Changes to a minibinder against Chlamydiia ribosomal protein bS20

The target was small ribosomal subunit protein bS20 from Chlamydiia, possibly a single domain of it.

Target sequence: MAAEKDEKKKTKVPTAIKRNLRNEKQRLVNKSFKTRIRGAIKLLEQVSLKGDEATIKTSLNDVYSLLDKGVKRNILKANTAGRLKSRLTAKSRRASA

Starting binder sequence: SIRERVAEFKERLADVIEEVADDDDEDLKSTLAEVADDLAEAIALAAKTDDDDNVEVQFFLDNAEDKLQDVIDEVRRERAAAQ

Backbone model:
Amino acid sequence: MAAEKDEKKKTKVPTAIKRNLRNEKQRLVNKSFKTRIRGAIKLLEQVSLKGDEATIKTSLNDVYSLLDKGVKRNILKANTAGRLKSRLTAKSRRASA
Amino acid sequence: SIRERVAEFKERLADVIEEVADDDDEDLKSTLAEVADDLAEAIALAAKTDDDDNVEVQFFLDNAEDKLQDVIDEVRRERAAAQ
């Protein structure tokens, strides 16, 4: 009787452990997505120094799209995305002027 | 300055972690882990630049702060409901 209870307990992953594994996997996914955002920011900065206005606008739109996706997926807070959009737009205008 | 902002945020984060240390709500603790991840990224980026206007550093600090505020709001809501 007691041995069967111990065996059943040993063969199942407890609910708390399963939730922690899901949360850690989500943290890794979120980190990877934020790395994509960093790459898009760096590309925008590069094209702002040397690119024409159309190329800068395309790169800026790509960053906007990533940020909107990040908010929809709850990786980013809406205020965070809005502040970054404003900063990048202002920065790209100063570089092109 | 970014250095001052990081120092103040570290203290806020430590206070919240201690406040919920006895809480069994793993979702709150998972959110705090996300906050710590964003802060760690901001610190690492800040070490590579002297620019207080670095857009990437501001991005991670903003996200960390906004997420931490959500935890604070949730803790306050839980305590109000328990009264």

All structures and effects described here were predicted by computation, and none was measured.

1. The first mutant carried p.Asp66Arg and p.Asp70Asn, and predicted affinity was much lower. In the binder's third helix, Asp66 had hydrogen-bonded to target Thr80 and formed a salt bridge with Arg83, while Asp70 had paired with target Lys77. The mutant could not be placed reliably. Removing acids and adding a positive charge probably suited this basic patch poorly.

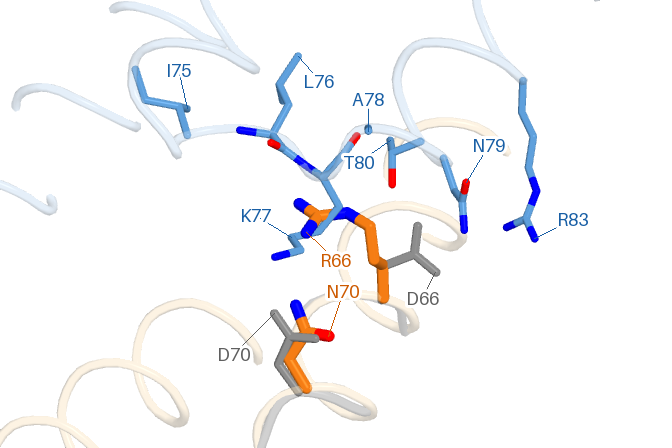
p.Asp66Arg and p.Asp70Asn laid onto the earlier pose near target Lys77, Thr80 and Arg83, with old side chains gray, new ones orange and target residues blue. The close-ups each come from a single predicted structure, whose polar contacts are dashed; the discussion ignores those that don't recur across predictions.

2. Combining p.Ala33His, p.Asp37Gln and p.Asp38Leu in the second helix had a strongly negative predicted effect. Binder Ala33 had rested against target Arg27, and Asp37 and Asp38 had formed salt bridges with target Arg27 and Lys34, respectively. None of the replacements held a stable contact, and the binder shifted. The lost charge pairing was a plausible cause.

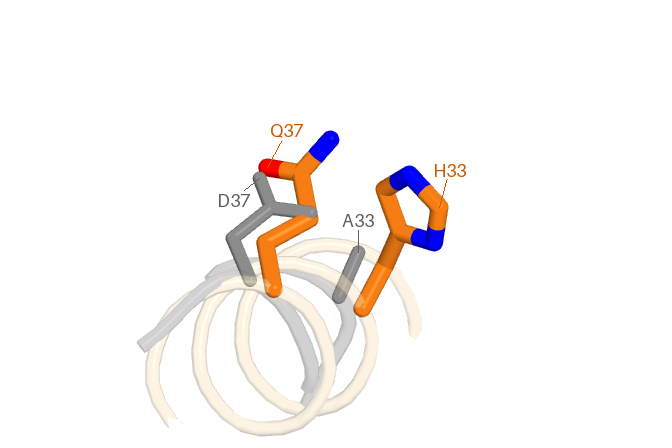
p.Asp37Gln and p.Ala33His, with the old binder laid onto the new pose and no target residue near enough to draw.

3. With p.Asp27Glu and p.Ala33Leu, predicted affinity was higher. Binder Glu27, like the aspartate before it, only grazed target Arg19 and Asn23. Leu33 lay against target Arg27 as alanine had, and may have covered more of the arginine's hydrocarbon stem, although the contacts did not establish this. Both changes were kept, making this the best design so far.

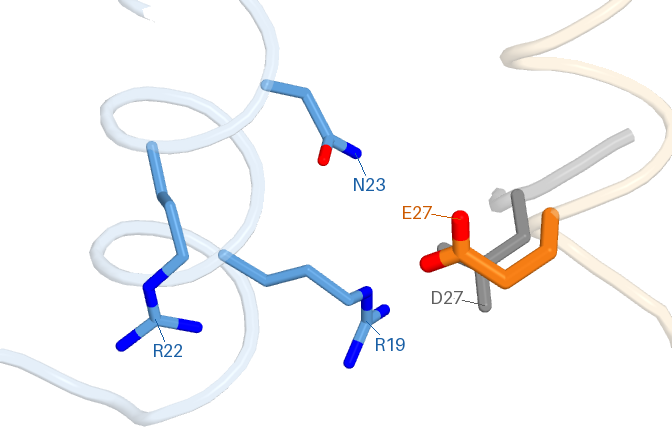
p.Asp27Glu beside target Arg19, Arg22 and Asn23.

4. Predicted affinity was far lower for p.Glu26Ser, p.Glu56Val and p.Asn63Gln than for the best design so far. Binder position 26 stayed peripheral. Val56 gave up a salt bridge to target Arg38 but packed against it and Ile41. Gln63 still bonded to the target loop at Ile75 and Lys77, but the backbone hydrogen bonds linking binder positions 62, 63 and 66 with target Thr80 disappeared. The longer amide may have disturbed this close fit.

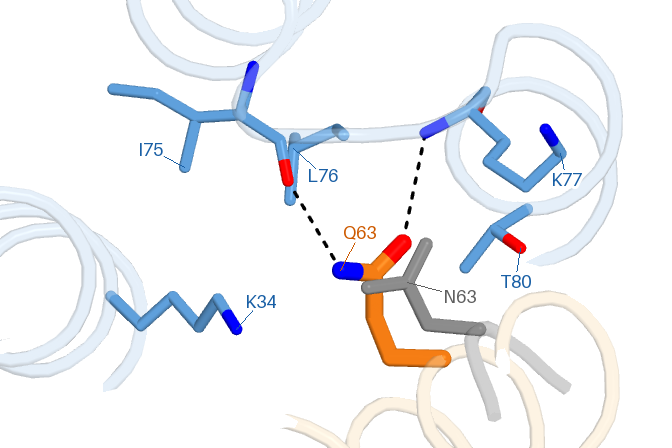
p.Asn63Gln beside target Ile75, Leu76, Lys77 and Thr80.

5. The predicted effect of p.Glu27Asp, p.Glu56Val and p.Lys67Ser was roughly neutral, and they were not kept. Binder Asp27 hydrogen-bonded to target Asn23, and Val56 again traded the Arg38 salt bridge for packing. Ser67 lost lysine's bond to the target Ile75 backbone, but also removed a positive charge near target Lys34. Since valine was tolerated here, the previous mutant's decline more likely came from its other changes.

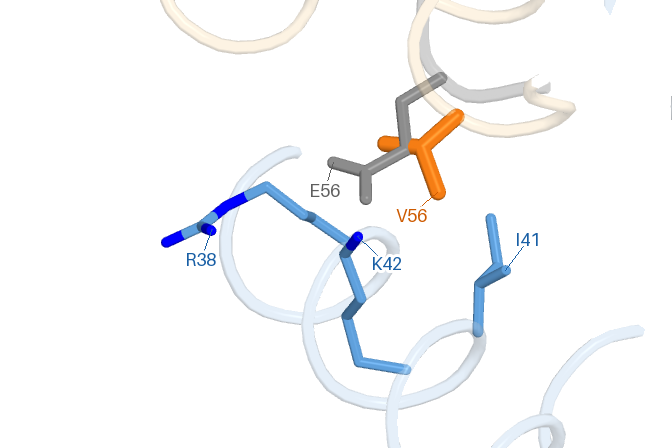
p.Glu56Val beside target Arg38, Ile41 and Lys42.

6. A mutant with p.Val55Pro and p.Asn63Gln showed a large negative predicted effect. Binder Pro55 kept valine's contact with target Leu88 and also reached Lys91. With Gln63, the backbone hydrogen bonds involving target Thr80 were lost again, including that from binder Asp66. The recurrence suggested that an extra methylene at position 63 was hard to accommodate.

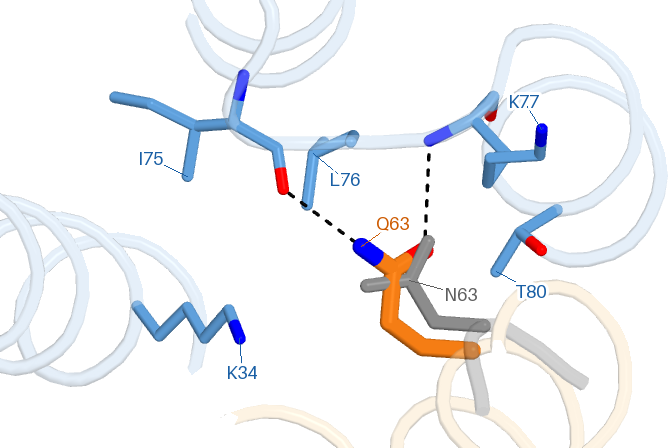
p.Asn63Gln near target Lys34, Ile75, Leu76, Lys77 and Thr80.

7. When p.Glu34Asp accompanied p.Val55Pro and p.Asn63Gln, predicted affinity was again well below that of the best design so far. Binder Asp34 paired with target Lys34, abandoning glutamate's contacts with Arg27 and Asn30. Pro55 touched target Leu88 and Lys91, while Gln63 held only Ile75 and Leu76. The new salt bridge apparently could not offset the losses around target Lys77 and Thr80.

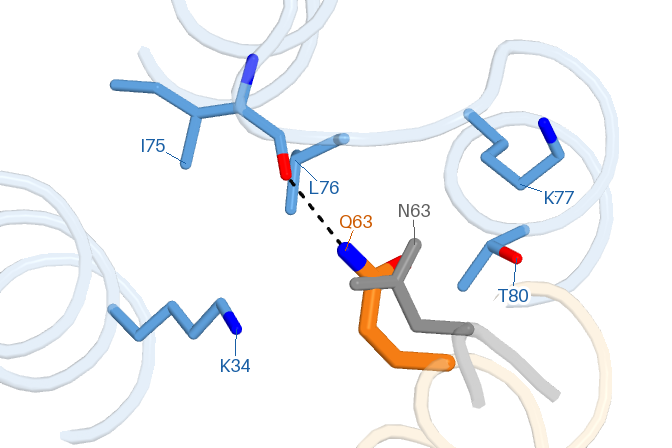
p.Asn63Gln with target Lys34, Ile75 to Lys77, and Thr80.

8. Together, p.Leu45Lys, p.Glu56Gln and p.Asp70Asn lowered predicted affinity sharply. Binder Leu45 had packed against target Arg38, whereas lysine found no lasting partner. Gln56 touched target Arg38 and Ile41 without a salt bridge, and Asn70 lost the charge pairing with target Lys77. Each change made the binder more positive, which was probably unfavorable against so basic a surface.

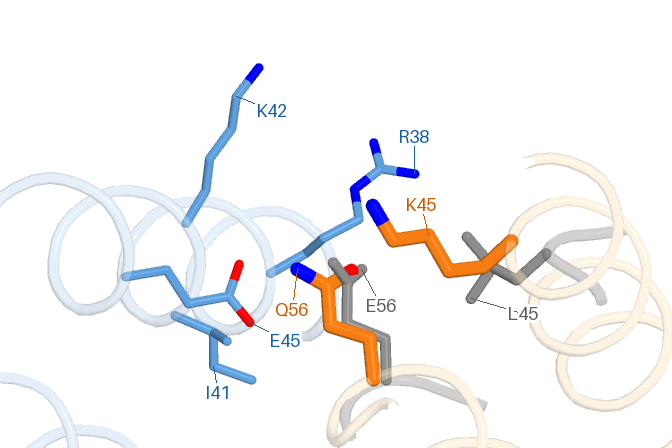
p.Glu56Gln and p.Leu45Lys near target Arg38, Ile41, Lys42 and Glu45.

9. The predicted effect was positive for p.Val55Pro, p.Gln58Leu and p.Lys67Ser. Binder Pro55, early in the third helix where proline is more easily accommodated, extended its packing from target Leu88 to Ile41 and Glu45. Leu58 took over glutamine's contact with target Arg87, and Ser67 only brushed target Lys77. Better nonpolar packing and less repulsion from target Lys34 may both have contributed. All three changes were carried forward in the new best design so far.

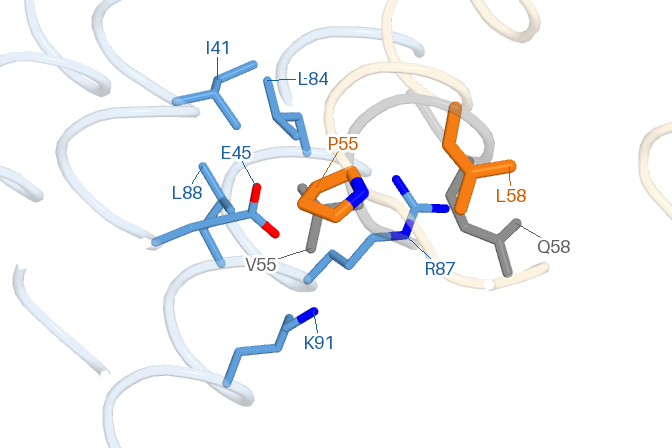
p.Val55Pro and p.Gln58Leu near target Ile41, Glu45, Arg87 and Leu88.

10. Against this new baseline, p.Glu34Asn, p.Asp38Gln and p.Phe60Tyr gave much lower predicted affinity. Binder Asn34 still touched target Arg27 but lost the hydrogen bond to Asn30, and Gln38 lost the salt bridge to target Lys34. Tyr60 packed on target Lys34 and Arg38 as phenylalanine had. Binder Glu41 also switched from target Arg38 to Lys31. The lost polar contacts offered the simplest explanation, though a cost from the tyrosine hydroxyl was not excluded.

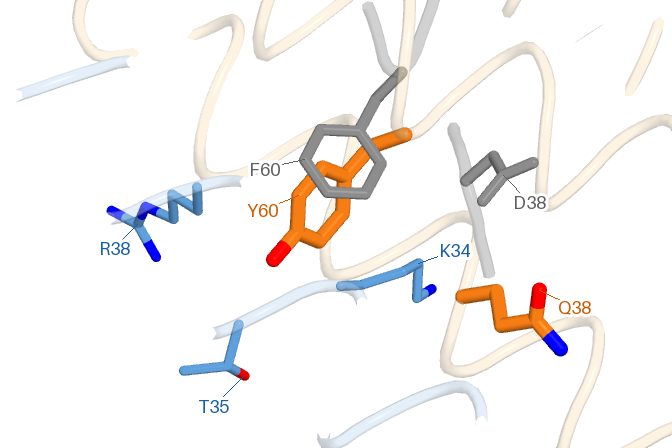
p.Phe60Tyr and p.Asp38Gln beside target Lys34, Thr35 and Arg38.

11. The pair p.Glu34Asp and p.Asn63Asp had a negative predicted effect. Binder Asp34 exchanged the hydrogen bond to target Asn30 for a salt bridge with Arg27. Asp63 paired with target Lys34 and gave up asparagine's contacts with Leu76, Lys77 and Thr80. Aspartate matches asparagine in size but lacks its hydrogen-bond donor, so the result suggested that these specific bonds mattered more than added salt bridges.

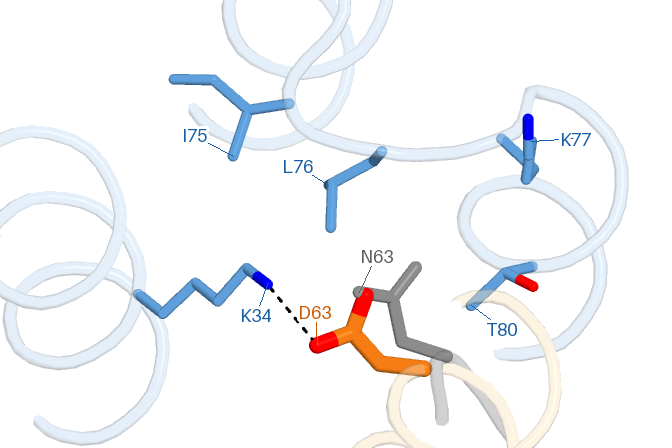
p.Asn63Asp near target Lys34, Leu76, Lys77 and Thr80.

12. Predicted affinity fell steeply with p.Glu34Ser, p.Glu56Asp and p.Leu58Arg. Binder Ser34 no longer reached target Arg27 or Asn30. Asp56 formed salt bridges with target Arg38 and Lys42 but left Ile41. Arg58 made no consistent contact where leucine had packed on target Arg87, possibly because the like charges repelled. Binder Glu41 and Leu45 also let go of target Arg38.

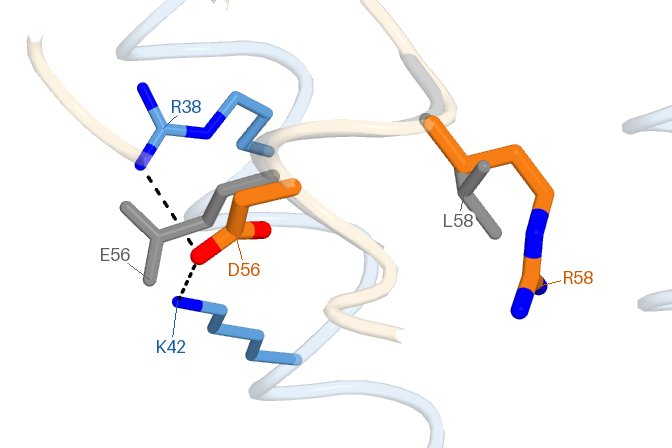
p.Glu56Asp and p.Leu58Arg with target Arg38 and Lys42, the old binder laid onto the new pose.

13. Introducing p.Phe59Trp, p.Asn63Ile and p.Asp66Trp produced a strongly negative predicted effect. Binder Trp59 kept phenylalanine's contacts with target Ile37, Ile41 and Leu84, but the pose moved. Ile63 touched target Lys34 and Thr80 without hydrogen bonding. Trp66 lay across target Thr80, Arg83, Leu84 and Arg87, losing aspartate's bonds to Thr80 and its salt bridge with Arg83. Nonpolar bulk seemed a poor substitute for this polar network.

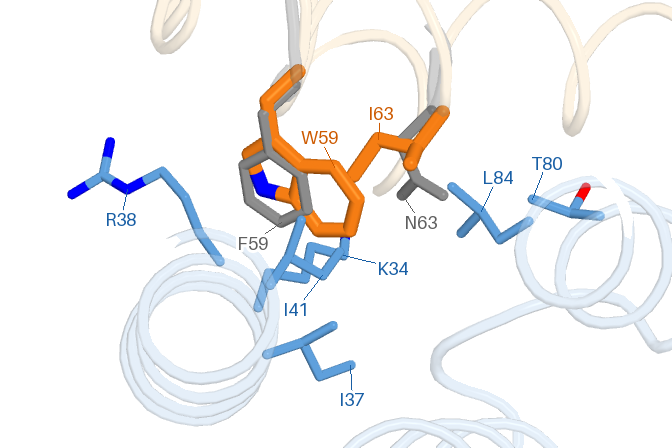
p.Phe59Trp and p.Asn63Ile near target Ile37, Ile41, Thr80 and Leu84, the old binder laid onto the new pose.

14. For p.Asp38Gln with p.Asp66Glu, predicted affinity was far lower. Binder Gln38 again lost the salt bridge to target Lys34. Glu66 preserved the pairing with target Arg83 but no longer hydrogen-bonded to the backbone or side chain of Thr80. This suggested that aspartate's short reach mattered as well as its charge, although the change at position 38 could have accounted for much of the decline.

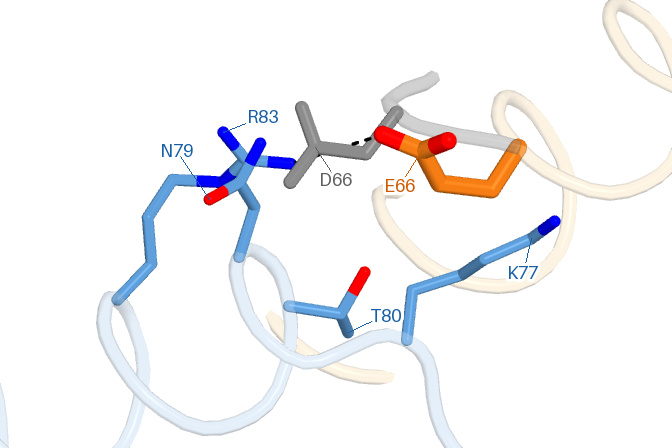
p.Asp66Glu beside target Lys77, Asn79, Thr80 and Arg83.

15. A large drop in predicted affinity followed p.Asp37Ala and p.Glu56Asp. Binder Ala37 lost both the packing and the salt bridge with target Arg27. Asp56 kept the salt bridge to target Arg38 but no longer packed against Arg38, Ile41 or Lys42, and binder Phe59 also left target Ile41. Either the missing acid or the reduced packing could have been responsible.

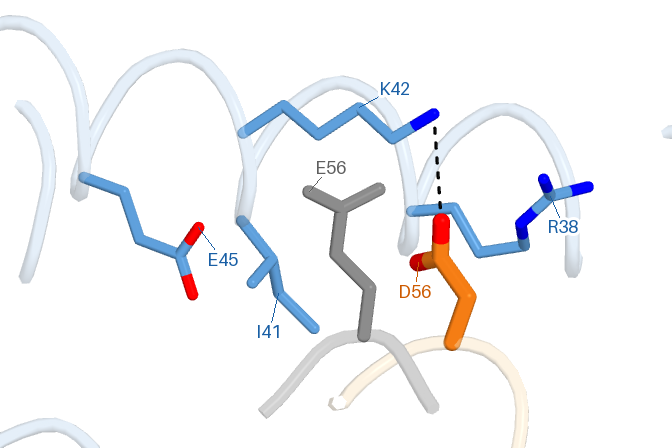
p.Glu56Asp near target Arg38, Ile41, Lys42 and Glu45.

16. With p.Glu34Gln and p.Leu45Glu, predicted affinity was essentially unchanged, and neither was kept. Binder Gln34 reproduced glutamate's contacts with target Arg27 and Asn30, suggesting that length and hydrogen bonding counted for more than charge there. Binder Glu45 retained leucine's packing and formed a salt bridge with target Arg38, but binder Glu56 lost its own, so the arginine had simply changed partners.

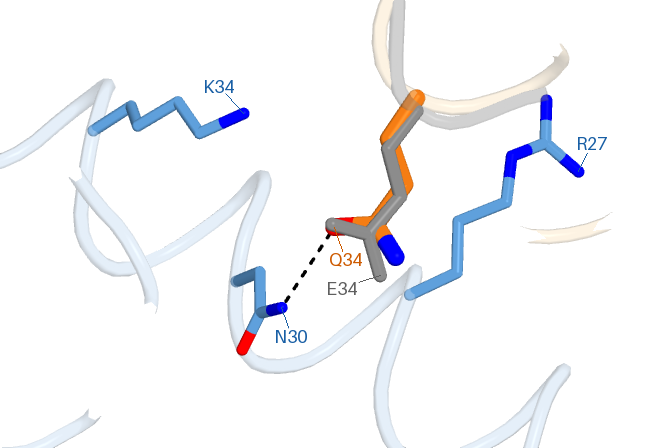
p.Glu34Gln beside target Arg27, Asn30 and Lys34.

17. The predicted effect of p.Glu34Asp, p.Asn63Glu and p.Asp66Ser was strongly negative. Binder Asp34 touched target Arg27 but missed Asn30. Glu63 paired with target Lys34 and still hydrogen-bonded to Lys77 and Thr80. Ser66 kept only its contact with target Lys77, losing the bonds to Thr80 and Arg83. This loss was a likely contributor, as every mutant that replaced binder Asp66 had fared much worse.

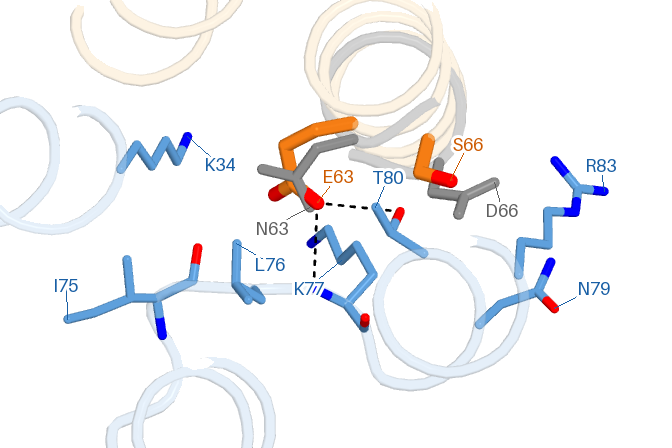
p.Asn63Glu and p.Asp66Ser near target Lys34, Lys77, Thr80 and Arg83.

The best design overall was mutant 9, which carried p.Asp27Glu, p.Ala33Leu, p.Val55Pro, p.Gln58Leu and p.Lys67Ser. Its predicted affinity was higher than that of the starting binder, and its interface was modelled with confidence.

Final binder sequence: SIRERVAEFKERLADVIEEVADDDDEELKSTLLEVADDLAEAIALAAKTDDDDNPEVLFFLDNAEDSLQDVIDEVRRERAAAQ

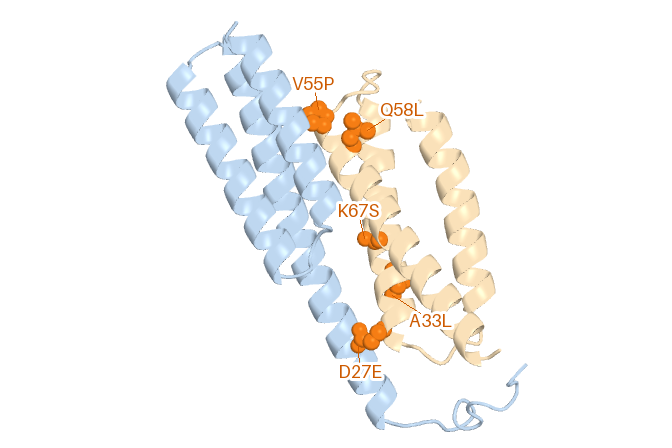
The final complex, with the target pale blue, the binder pale orange and side chains that differ from the start shown as orange spheres.

Because changes were always combined, preferences at single positions remained inferences. The predictions favored acids facing the target's basic side chains: binder Asp37 at Arg27, Asp38 at Lys34, Glu41 at Arg38, Asp62 at Arg83 and Arg87, and Asp70 at Lys77. Around target Lys77 and Thr80, they favored the short hydrogen-bonding side chains of binder Asn63 and Asp66.

Nonpolar packing came from binder Phe59 against target Ile37, Ile41 and Leu84, Phe60 against Lys34 and Arg38, and Pro55 against Ile41 and Leu88. Binder Leu33 and Leu58 lay along target Arg27 and Arg87. Binder position 34 appeared to need the reach of glutamate or glutamine, while position 56 accepted glutamate or valine, both of which touched target Ile41. The predictions argued against adding positive charge, removing the acids at binder positions 37, 38 and 70, shortening Glu34 or Glu56 to aspartate, and replacing Asn63 or Asp66, even with close chemical relatives.